Changing a minibinder against a bacterial coiled coil protein

The target is a coiled coil domain-containing protein from Deltaproteobacteria bacterium CG11_big_fil_rev_8_21_14_0_20_45_16.

Target sequence: MTQITNIKNTESQDSHVSNSPGDRDTFIGEIREKLNKIQTKMTSMRDDSSRLAGDLKKKADENLVKLDAKYKTIKSNLDELKNSTQANWKTDREEFQKSFEELSINFKGLFS

Starting binder sequence: MSLIKKILKELIEKYGSESAEVLLKEVENGMDEKEAARSLIIVLNYQISFIDDILPDSEELNEMAEDFKKVVEKLEKELQ

In silico complex, binder last:
């Protein structure tokens, strides 16, 4: 790569860059995919909870309500993160990731 | 002690499973043990699915999912 001011960089000839999406788009896409999976799994659980009996059904239904509330919170936080400015992105991503990790811990508690 | 009760007690002891606590109480109060096993399979399969597809990868969670898969296999054989 030549040293050129107009493009630096042929960093575009960097051997590890495979034309991946930017880190921002990749991160948001990965989280959106996980949210879609959560929504699908909640729908399946609601359908299957009718096959549970007694207090276990009540427990599963309560957990679905809590899971749905947490899903909505993360979805809202992702929508806010998508509107983050370039200058704020790193900080806003860190705050989002902290909230997403808290949700992950709560999912473990709901399902253990 | 029956197989399903033994499994439920192990899940409570090793993982603090609230679902297993609830179900063990139901079995002790007369729930049919095959119905309990089918219900536990449903719950464990959703727990495995969340660990595998949603939760962050960790050695602890992977070991838990493998234990749950083995329980499901054992219960499915018992129900055949």
């Amino acid at each position: 790569m030549t040293q050129i001011t107009n493009i630096k960089n042929t960093e575009s000839q960097d051997s590890h860059v495979s034309n991946s999406p930017g880190d921002r788009d990749t991160f948001i896409g990965e989280i959106r995919e996980k949210l879609n999976k959560i929504q699908t799994k909640m729908t399946s659980m609601r359908d299957d909870s009718s096959r549970l009996a007694g207090d276990l059904k009540k427990k599963a239904d309560e957990n679905l309500v809590k899971l749905d509330a947490k899903y909505k919170t993360i979805k809202s936080n992702l929508d806010e993160l998508k509107n983050s400015t370039q200058a704020n992105w790193k900080t806003d991503r860190e705050e989002f990731q902290k909230s997403f990790e808290e949700l992950s811990i709560n999912f473990k508690g709901l399902f253990s | 002690m029956s197989l399903i009760k033994k499994i439920l007690k192990e899940l409570i002891e090793k993982y603090g499973s609230e679902s297993a606590e609830v179900l063990l109480k139901e079995v002790e109060n007369g729930m049919d043990e095959k119905e309990a096993a089918r219900s536990l399979i449903i719950v464990l399969n959703y727990q495995i699915s969340f660990i595998d597809d949603i939760l962050p990868d960790s050695e602890e969670l992977n070991e838990m999912a493998e234990d749950f898969k083995k329980v499901v296999e054992k219960l499915e054989k018992e129900l055949q």

All structures and binding outcomes described here are predictions from computer models of the complex, not measurements.

1. The binder change p.Tyr46Asn is predicted to be neutral. Tyrosine lies against target Ser44, Met45 and Asp48, hydrogen bonding to Asp48 and the Ser44 backbone. The smaller asparagine keeps the Asp48 bond and Met45 contact and trades Ser44 for target Lys41, suggesting that a polar group can replace the ring. The starting design remains the parent sequence.

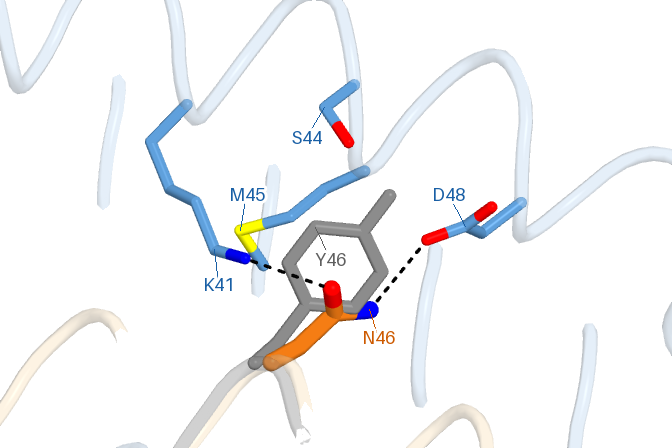
The change p.Tyr46Asn near target Lys41, Ser44, Met45 and Asp48, with the old side chain gray, the new one orange and target residues blue. These views use one predicted model apiece and draw its polar contacts as dashes; the text counts only contacts that most of the models share.

2. With p.Glu18Gln + p.Phe50Ile, computed binding goes down. In the binder's second helix, glutamine reduces a salt bridge with target Lys59 to a hydrogen bond. In the third, isoleucine still touches target Lys41 and Phe111 but misses Met45 and Leu67, which phenylalanine reaches. Either loss could be responsible, and neither change is kept.

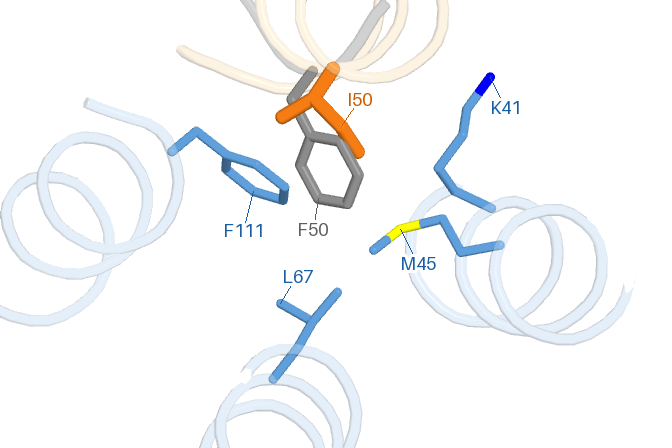
The change p.Phe50Ile with target Lys41, Met45, Leu67 and Phe111.

3. The candidate p.Ile42Val + p.Leu55Ala ranks worse than the parent sequence. Valine keeps target Leu52 but loses Arg51. Alanine, in the loop after the binder's third helix, only grazes target Ser104, whereas leucine rests on both Ser104 and Phe107. Both side chains shrink, so reduced packing is a plausible cause.

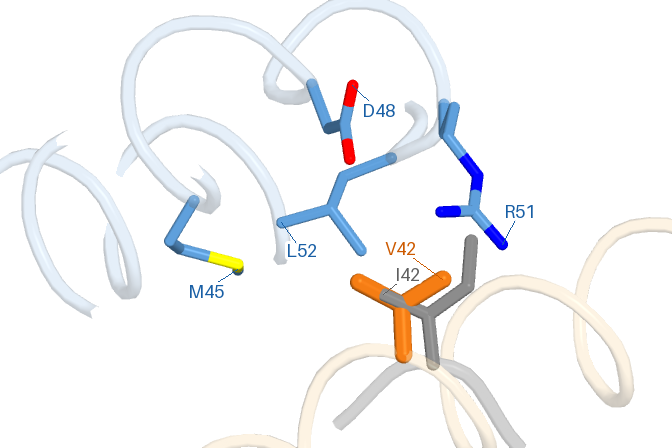
The change p.Ile42Val beside target Asp48, Arg51 and Leu52.

4. The pair p.Glu35Gln + p.Asp53Gln is predicted to bind more weakly. Binder residue 35 hardly meets target Ala53 in either form. Binder Asp53 forms a salt bridge with target Lys41, and glutamine offers only a hydrogen bond. The lost charge pairing is the likelier explanation, although it is not tested alone.

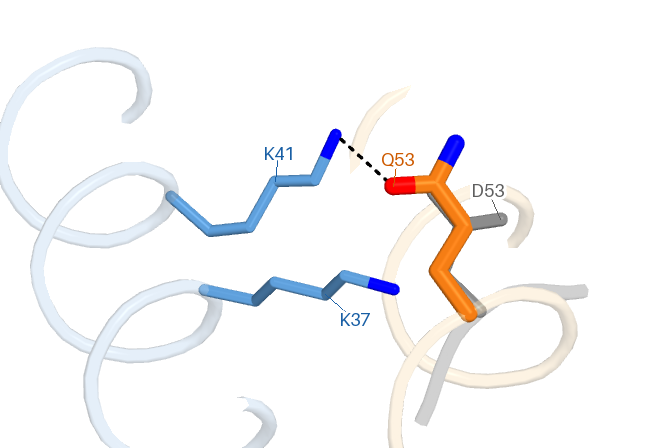
The change p.Asp53Gln near target Lys37 and Lys41.

5. Introducing p.Ser17His + p.Ser39Phe makes the candidate less likely to bind, by the model. Histidine, like serine, only brushes target Ser112. Phenylalanine adds packing against target Leu52 and Leu56, but binder Ile42 loses target Arg51 and Leu52, and binder Glu26 loses its bond to the target Asp55 backbone. The ring may be pushing its neighbors off the surface.

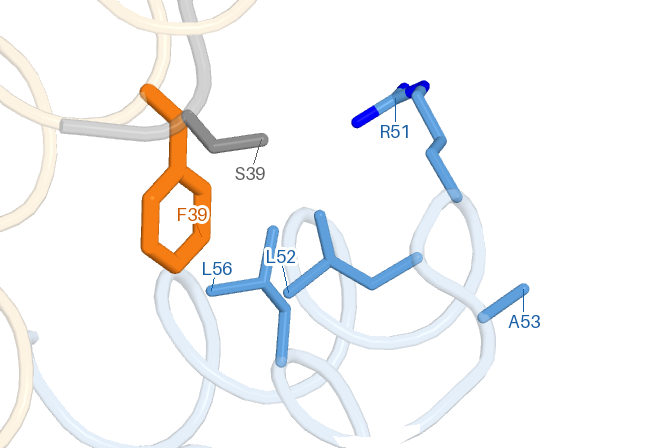
The change p.Ser39Phe among target Arg51, Leu52, Ala53 and Leu56.

6. Computed binding holds about level with p.Gln47Lys + p.Leu55Asn + p.Pro56Ala. Lysine stays against target Phe111, while the hydrogen bond made by glutamine shifts from that residue's backbone to the backbone of target Ser112. The two loop changes give up most of their contact with target Ser104 and Phe107. New contacts, including binder Phe50 with target Ile38, may compensate. The parent sequence stays.

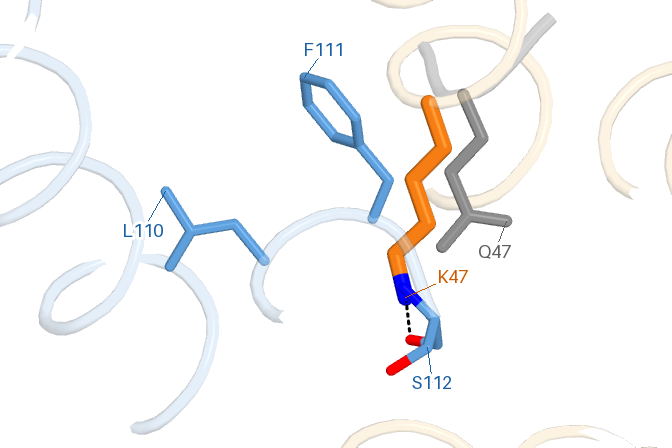
The change p.Gln47Lys beside target Leu110, Phe111 and Ser112.

7. The combination p.Gln47Tyr + p.Ile54Tyr is predicted to be deleterious. Tyr47 touches target Phe111 without glutamine's bond to its backbone. Tyr54, at the end of the binder's third helix, retains target Ile38 but loses isoleucine's contacts with Lys34, Lys37 and Lys41. Larger side chains here engage less of the target, perhaps because rigid rings fit poorly.

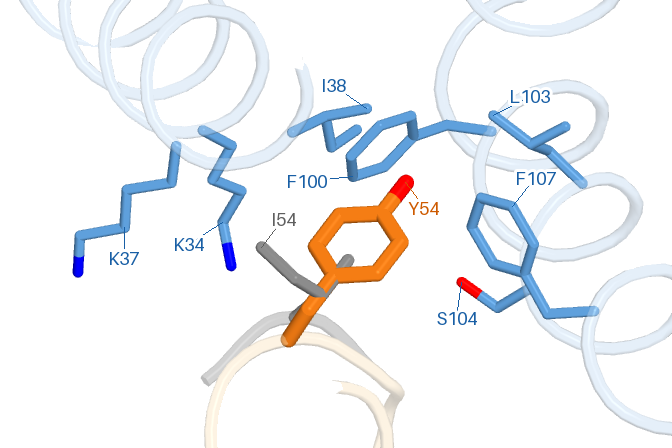
The change p.Ile54Tyr with target Lys34, Lys37, Ile38, Phe100 and Phe107.

8. With p.Leu55Phe, the binder is predicted to bind more tightly. Leucine contacts target Ser104 and Phe107, whereas phenylalanine lies against Phe100, Leu103 and Ser104. The ring probably helps by covering this largely hydrophobic patch. Farther away, binder Met31 and Glu35 settle against target Ala53, and binder Ser39 against target Leu52. This candidate becomes the parent sequence.

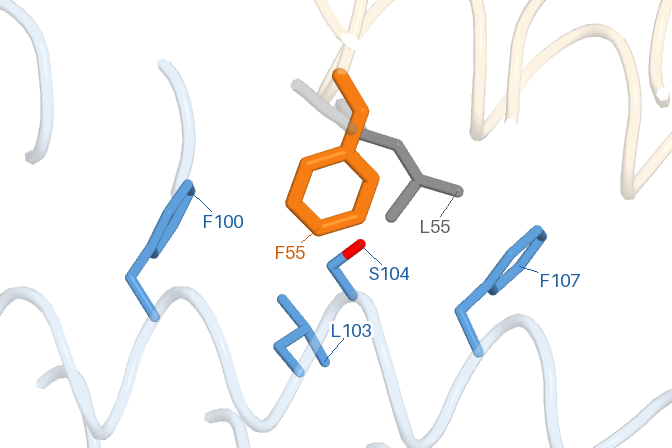
The change p.Leu55Phe with target Phe100, Leu103, Ser104 and Phe107.

9. Computed binding drops sharply with p.Glu26Asp + p.Ser39Asp + p.Val43Ala. Asp26 remains near the like charge of target Asp55 but loses the bond to its backbone. Asp39 gives up serine's bond to the target Ala53 backbone and puts a charge against target Leu52. Ala43 largely withdraws from target Leu52 and Leu56. All the changes disturb the same region, so their effects cannot be separated.

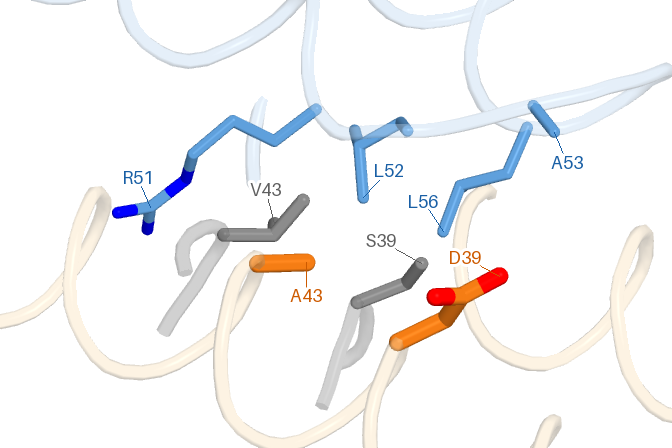
The changes p.Ser39Asp + p.Val43Ala near target Leu52, Ala53 and Leu56.

10. The candidate p.Phe50Trp + p.Phe55Tyr + p.Phe68Met ranks worse. Tryptophan keeps target Ile38 and Phe107 and gains Ser104, but leaves Lys41 and Leu67. Tyrosine hydrogen bonds to target Ser104 while losing Phe100 and Leu103. Binder residue 68 has no lasting target contact in either form. The new polar bond may be poor payment for the hydrophobic packing lost.

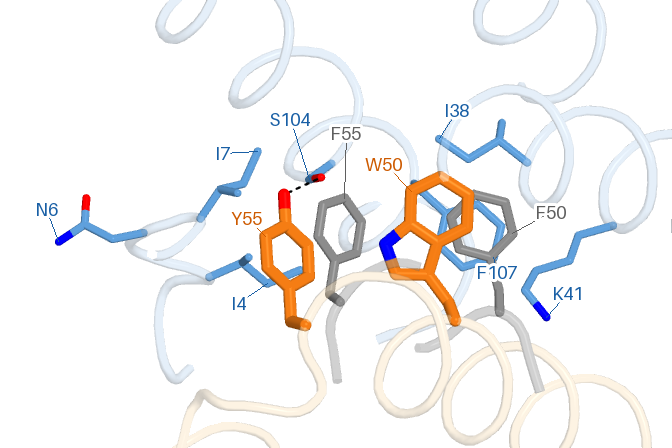
The changes p.Phe50Trp + p.Phe55Tyr with target Ile38, Lys41, Ser104 and Phe107.

11. For p.Glu26Tyr + p.Phe50Trp, the model makes binding much less likely. Tyrosine removes the like charge near target Asp55, hydrogen bonds to that residue and touches target Ala53. Tryptophan keeps all of phenylalanine's partners and adds target Met42 and Phe111. These gains do not explain the result. A possible cause lies elsewhere, as binder Met31, Glu35 and Ser39 lose their packing on target Leu52 and Ala53.

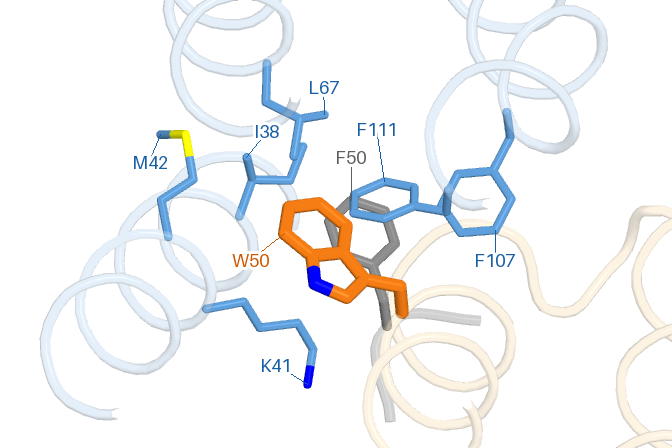
The change p.Phe50Trp among target Ile38, Lys41, Met42, Leu67, Phe107 and Phe111.

12. The set p.Leu23Pro + p.Phe50Pro + p.Phe55Tyr is predicted to be strongly deleterious. Pro23 still touches target Leu56, but Pro50 loses all of phenylalanine's packing. Tyr55 bonds to the backbone of target Phe100 and Ser104 and gains Glu101 and Phe107, while leaving Leu103. Both prolines fall within binder helices, where they cannot donate a backbone hydrogen bond, so distortion may add to the lost packing.

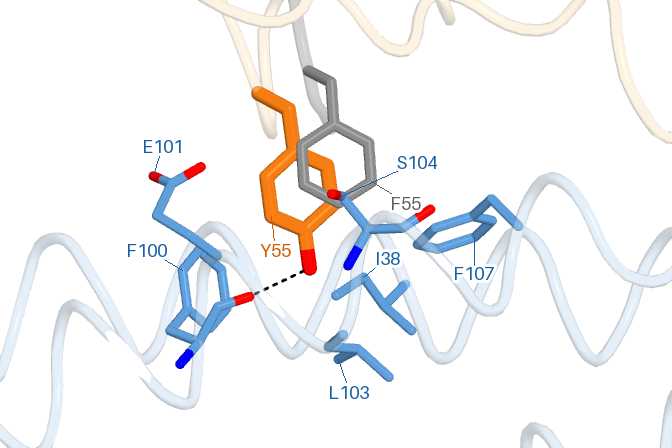
The change p.Phe55Tyr near target Phe100, Glu101, Leu103, Ser104 and Phe107.

13. With p.Ser39Asp + p.Gln47Glu + p.Ser49Asn, the candidate ranks far worse. Asp39 touches target Leu52 and Leu56 but again lacks the bond to the Ala53 backbone. Glu47 leaves target Phe107 and bonds to the backbone of Gly109 and Phe111. Asn49 loses serine's hydrogen bond to target Lys41. Placing acids against hydrophobic residues may be costly, since charged groups must shed water to sit there.

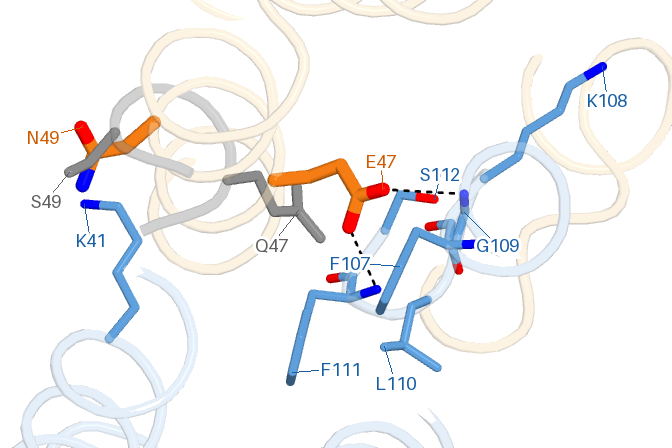
The changes p.Gln47Glu + p.Ser49Asn with target Lys41, Phe107, Gly109 and Phe111.

14. Computed binding goes up with p.Ser17Asp + p.Met64Ile. Aspartate drops serine's faint contact with target Ser112. In the binder's fourth helix, methionine rests on target Lys108, whereas isoleucine only skims Phe107 and Lys108. These direct contacts do not explain the gain. It may be indirect, as binder Ile54 trades packing on target Lys37 for Lys34 and Phe100. Both changes enter the parent sequence.

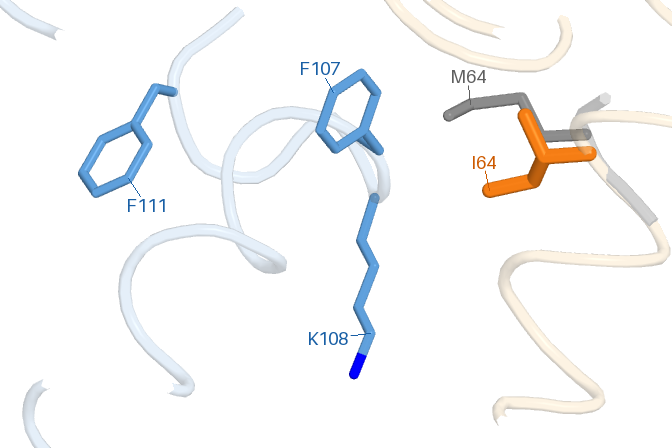
The change p.Met64Ile near target Phe107, Lys108 and Phe111.

15. The candidate p.Ser19Thr + p.Ile54Leu + p.Leu61Tyr is predicted to bind much more weakly. Threonine gains packing on target Leu56. Leu54 keeps target Ile38 and gains Phe107, but loses Phe100 and Lys34, including the backbone hydrogen bond. Tyr61 retains target Lys108 while leaving Ser104 and Phe107. Shape may matter as much as hydrophobicity here, although no single change can be blamed.

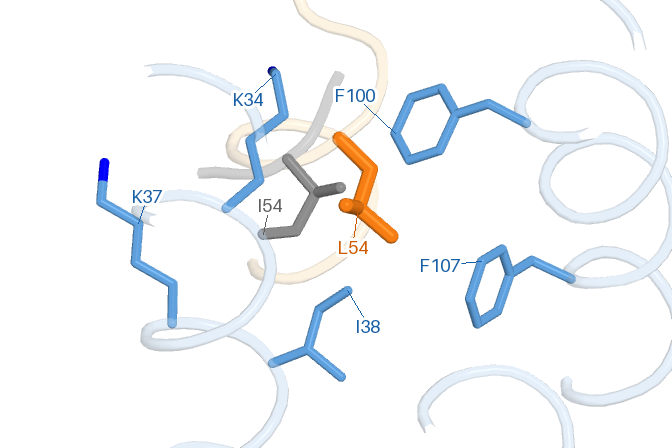
The change p.Ile54Leu among target Lys34, Ile38, Phe100 and Phe107.

16. The change p.Tyr46His leaves computed binding about the same. In the current parent sequence, tyrosine rests on target Lys41 and Met45. Histidine lies against target Ser44, Met45 and Asp48 and hydrogen bonds to Asp48. As with asparagine, the site seems to accept a smaller polar residue without benefit. The change is not adopted here.

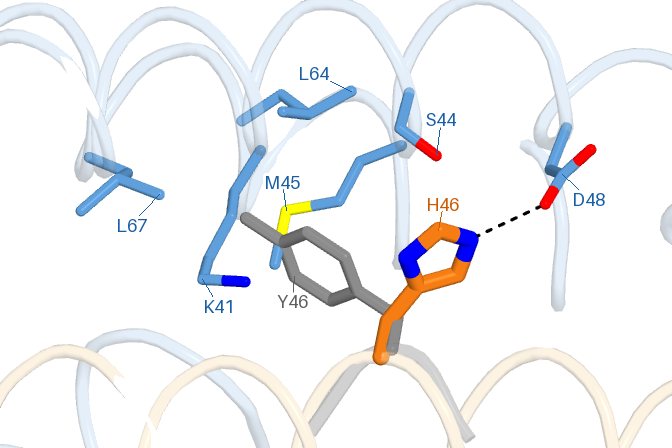
The change p.Tyr46His beside target Lys41, Ser44, Met45 and Asp48.

17. Computed binding falls steeply with p.Ser39Leu. Leucine adds contact with target Leu56 but cannot make serine's side-chain bond to the target Ala53 backbone. Binder Glu26 also loses target Asp55, and binder Met31 loses target Ala53. This isolated change agrees with the phenylalanine and aspartate candidates: the position appears to need a small, uncharged residue that lets the target's loop approach.

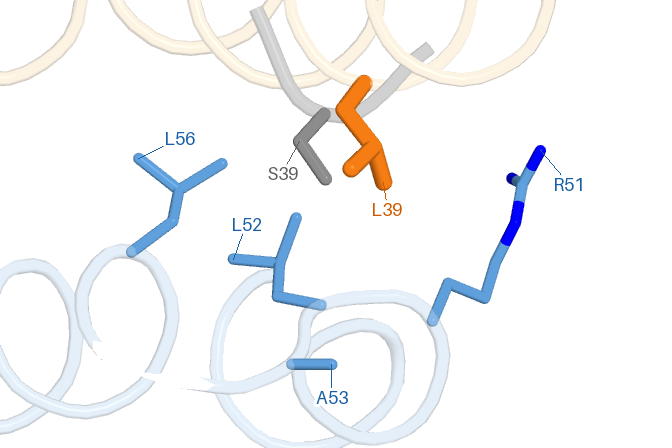
The change p.Ser39Leu with target Leu52, Ala53 and Leu56.

18. The combination p.Ser19Asn + p.Glu26Asp + p.Tyr46His is predicted to be beneficial. Where serine scarcely reaches target Leu56, asparagine lies against Leu56 and Ser112 and bonds to the Phe111 backbone. Asp26 loses target Gly54 but, unlike in candidate 9, keeps the bond to the Asp55 backbone. His46 again bonds to target Asp48. Since histidine alone is neutral, Asn19 is a plausible contributor, but it is not isolated. All three changes are kept.

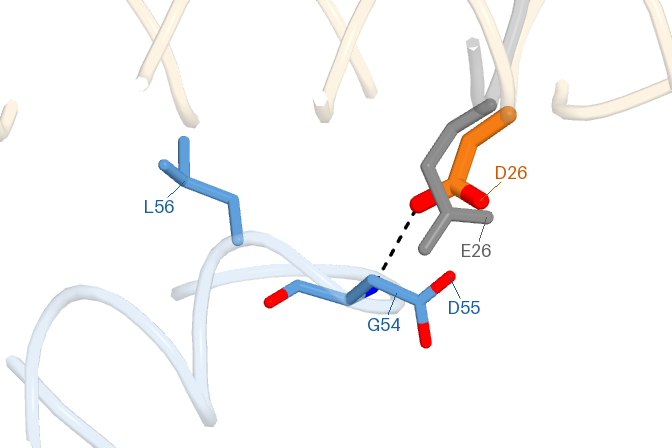
The change p.Glu26Asp beside target Gly54, Asp55 and Leu56.

Candidate 18 is the best design overall. It ranks far better than the start, and its interface is modeled with confidence. It carries p.Ser17Asp + p.Ser19Asn + p.Glu26Asp + p.Tyr46His + p.Leu55Phe + p.Met64Ile.

Final binder sequence: MSLIKKILKELIEKYGDENAEVLLKDVENGMDEKEAARSLIIVLNHQISFIDDIFPDSEELNEIAEDFKKVVEKLEKELQ

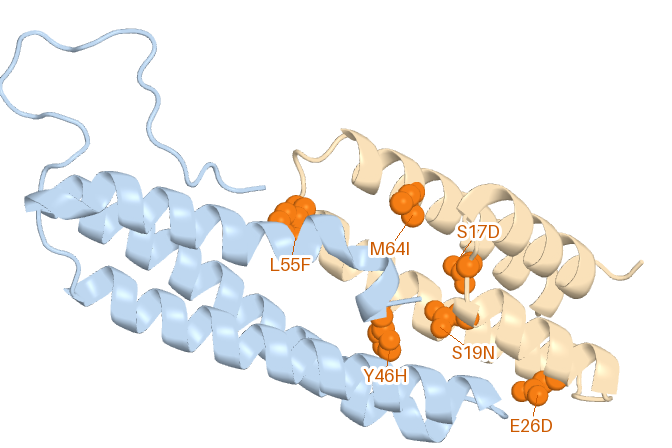
The whole final complex, with the target pale blue, the binder pale orange and side chains that differ from the start as orange spheres.

The predictions favor a binder that covers the target's hydrophobic helical surface. Binder Phe50 spans target Ile38, Leu67, Phe107 and Phe111, with binder Ile54 and Leu61 packing nearby. Binder Phe55, the only change predicted to help on its own, covers target Phe100 and Leu103. Around target Leu52 to Leu56, the models favor a small serine at binder position 39, bonded to the target backbone and accompanied by hydrophobic Leu23, Ile42 and Val43.

Polar residues complete the favored interface. Binder Glu18 and Asp53 pair with target Lys59 and Lys41, respectively, and binder Ser49 also bonds to that Lys41. Binder Asn19 and Asp26 reach the target backbone at Phe111 and Asp55, while position 46 tolerates tyrosine, asparagine or histidine.

The predictions most clearly disfavor bulk at binder position 39. On the weaker evidence of combined changes, they also disfavor an acid there, prolines within helices, neutralizing the salt bridges, and replacing Phe50 or Ile54, even when the replacement touches more of the target.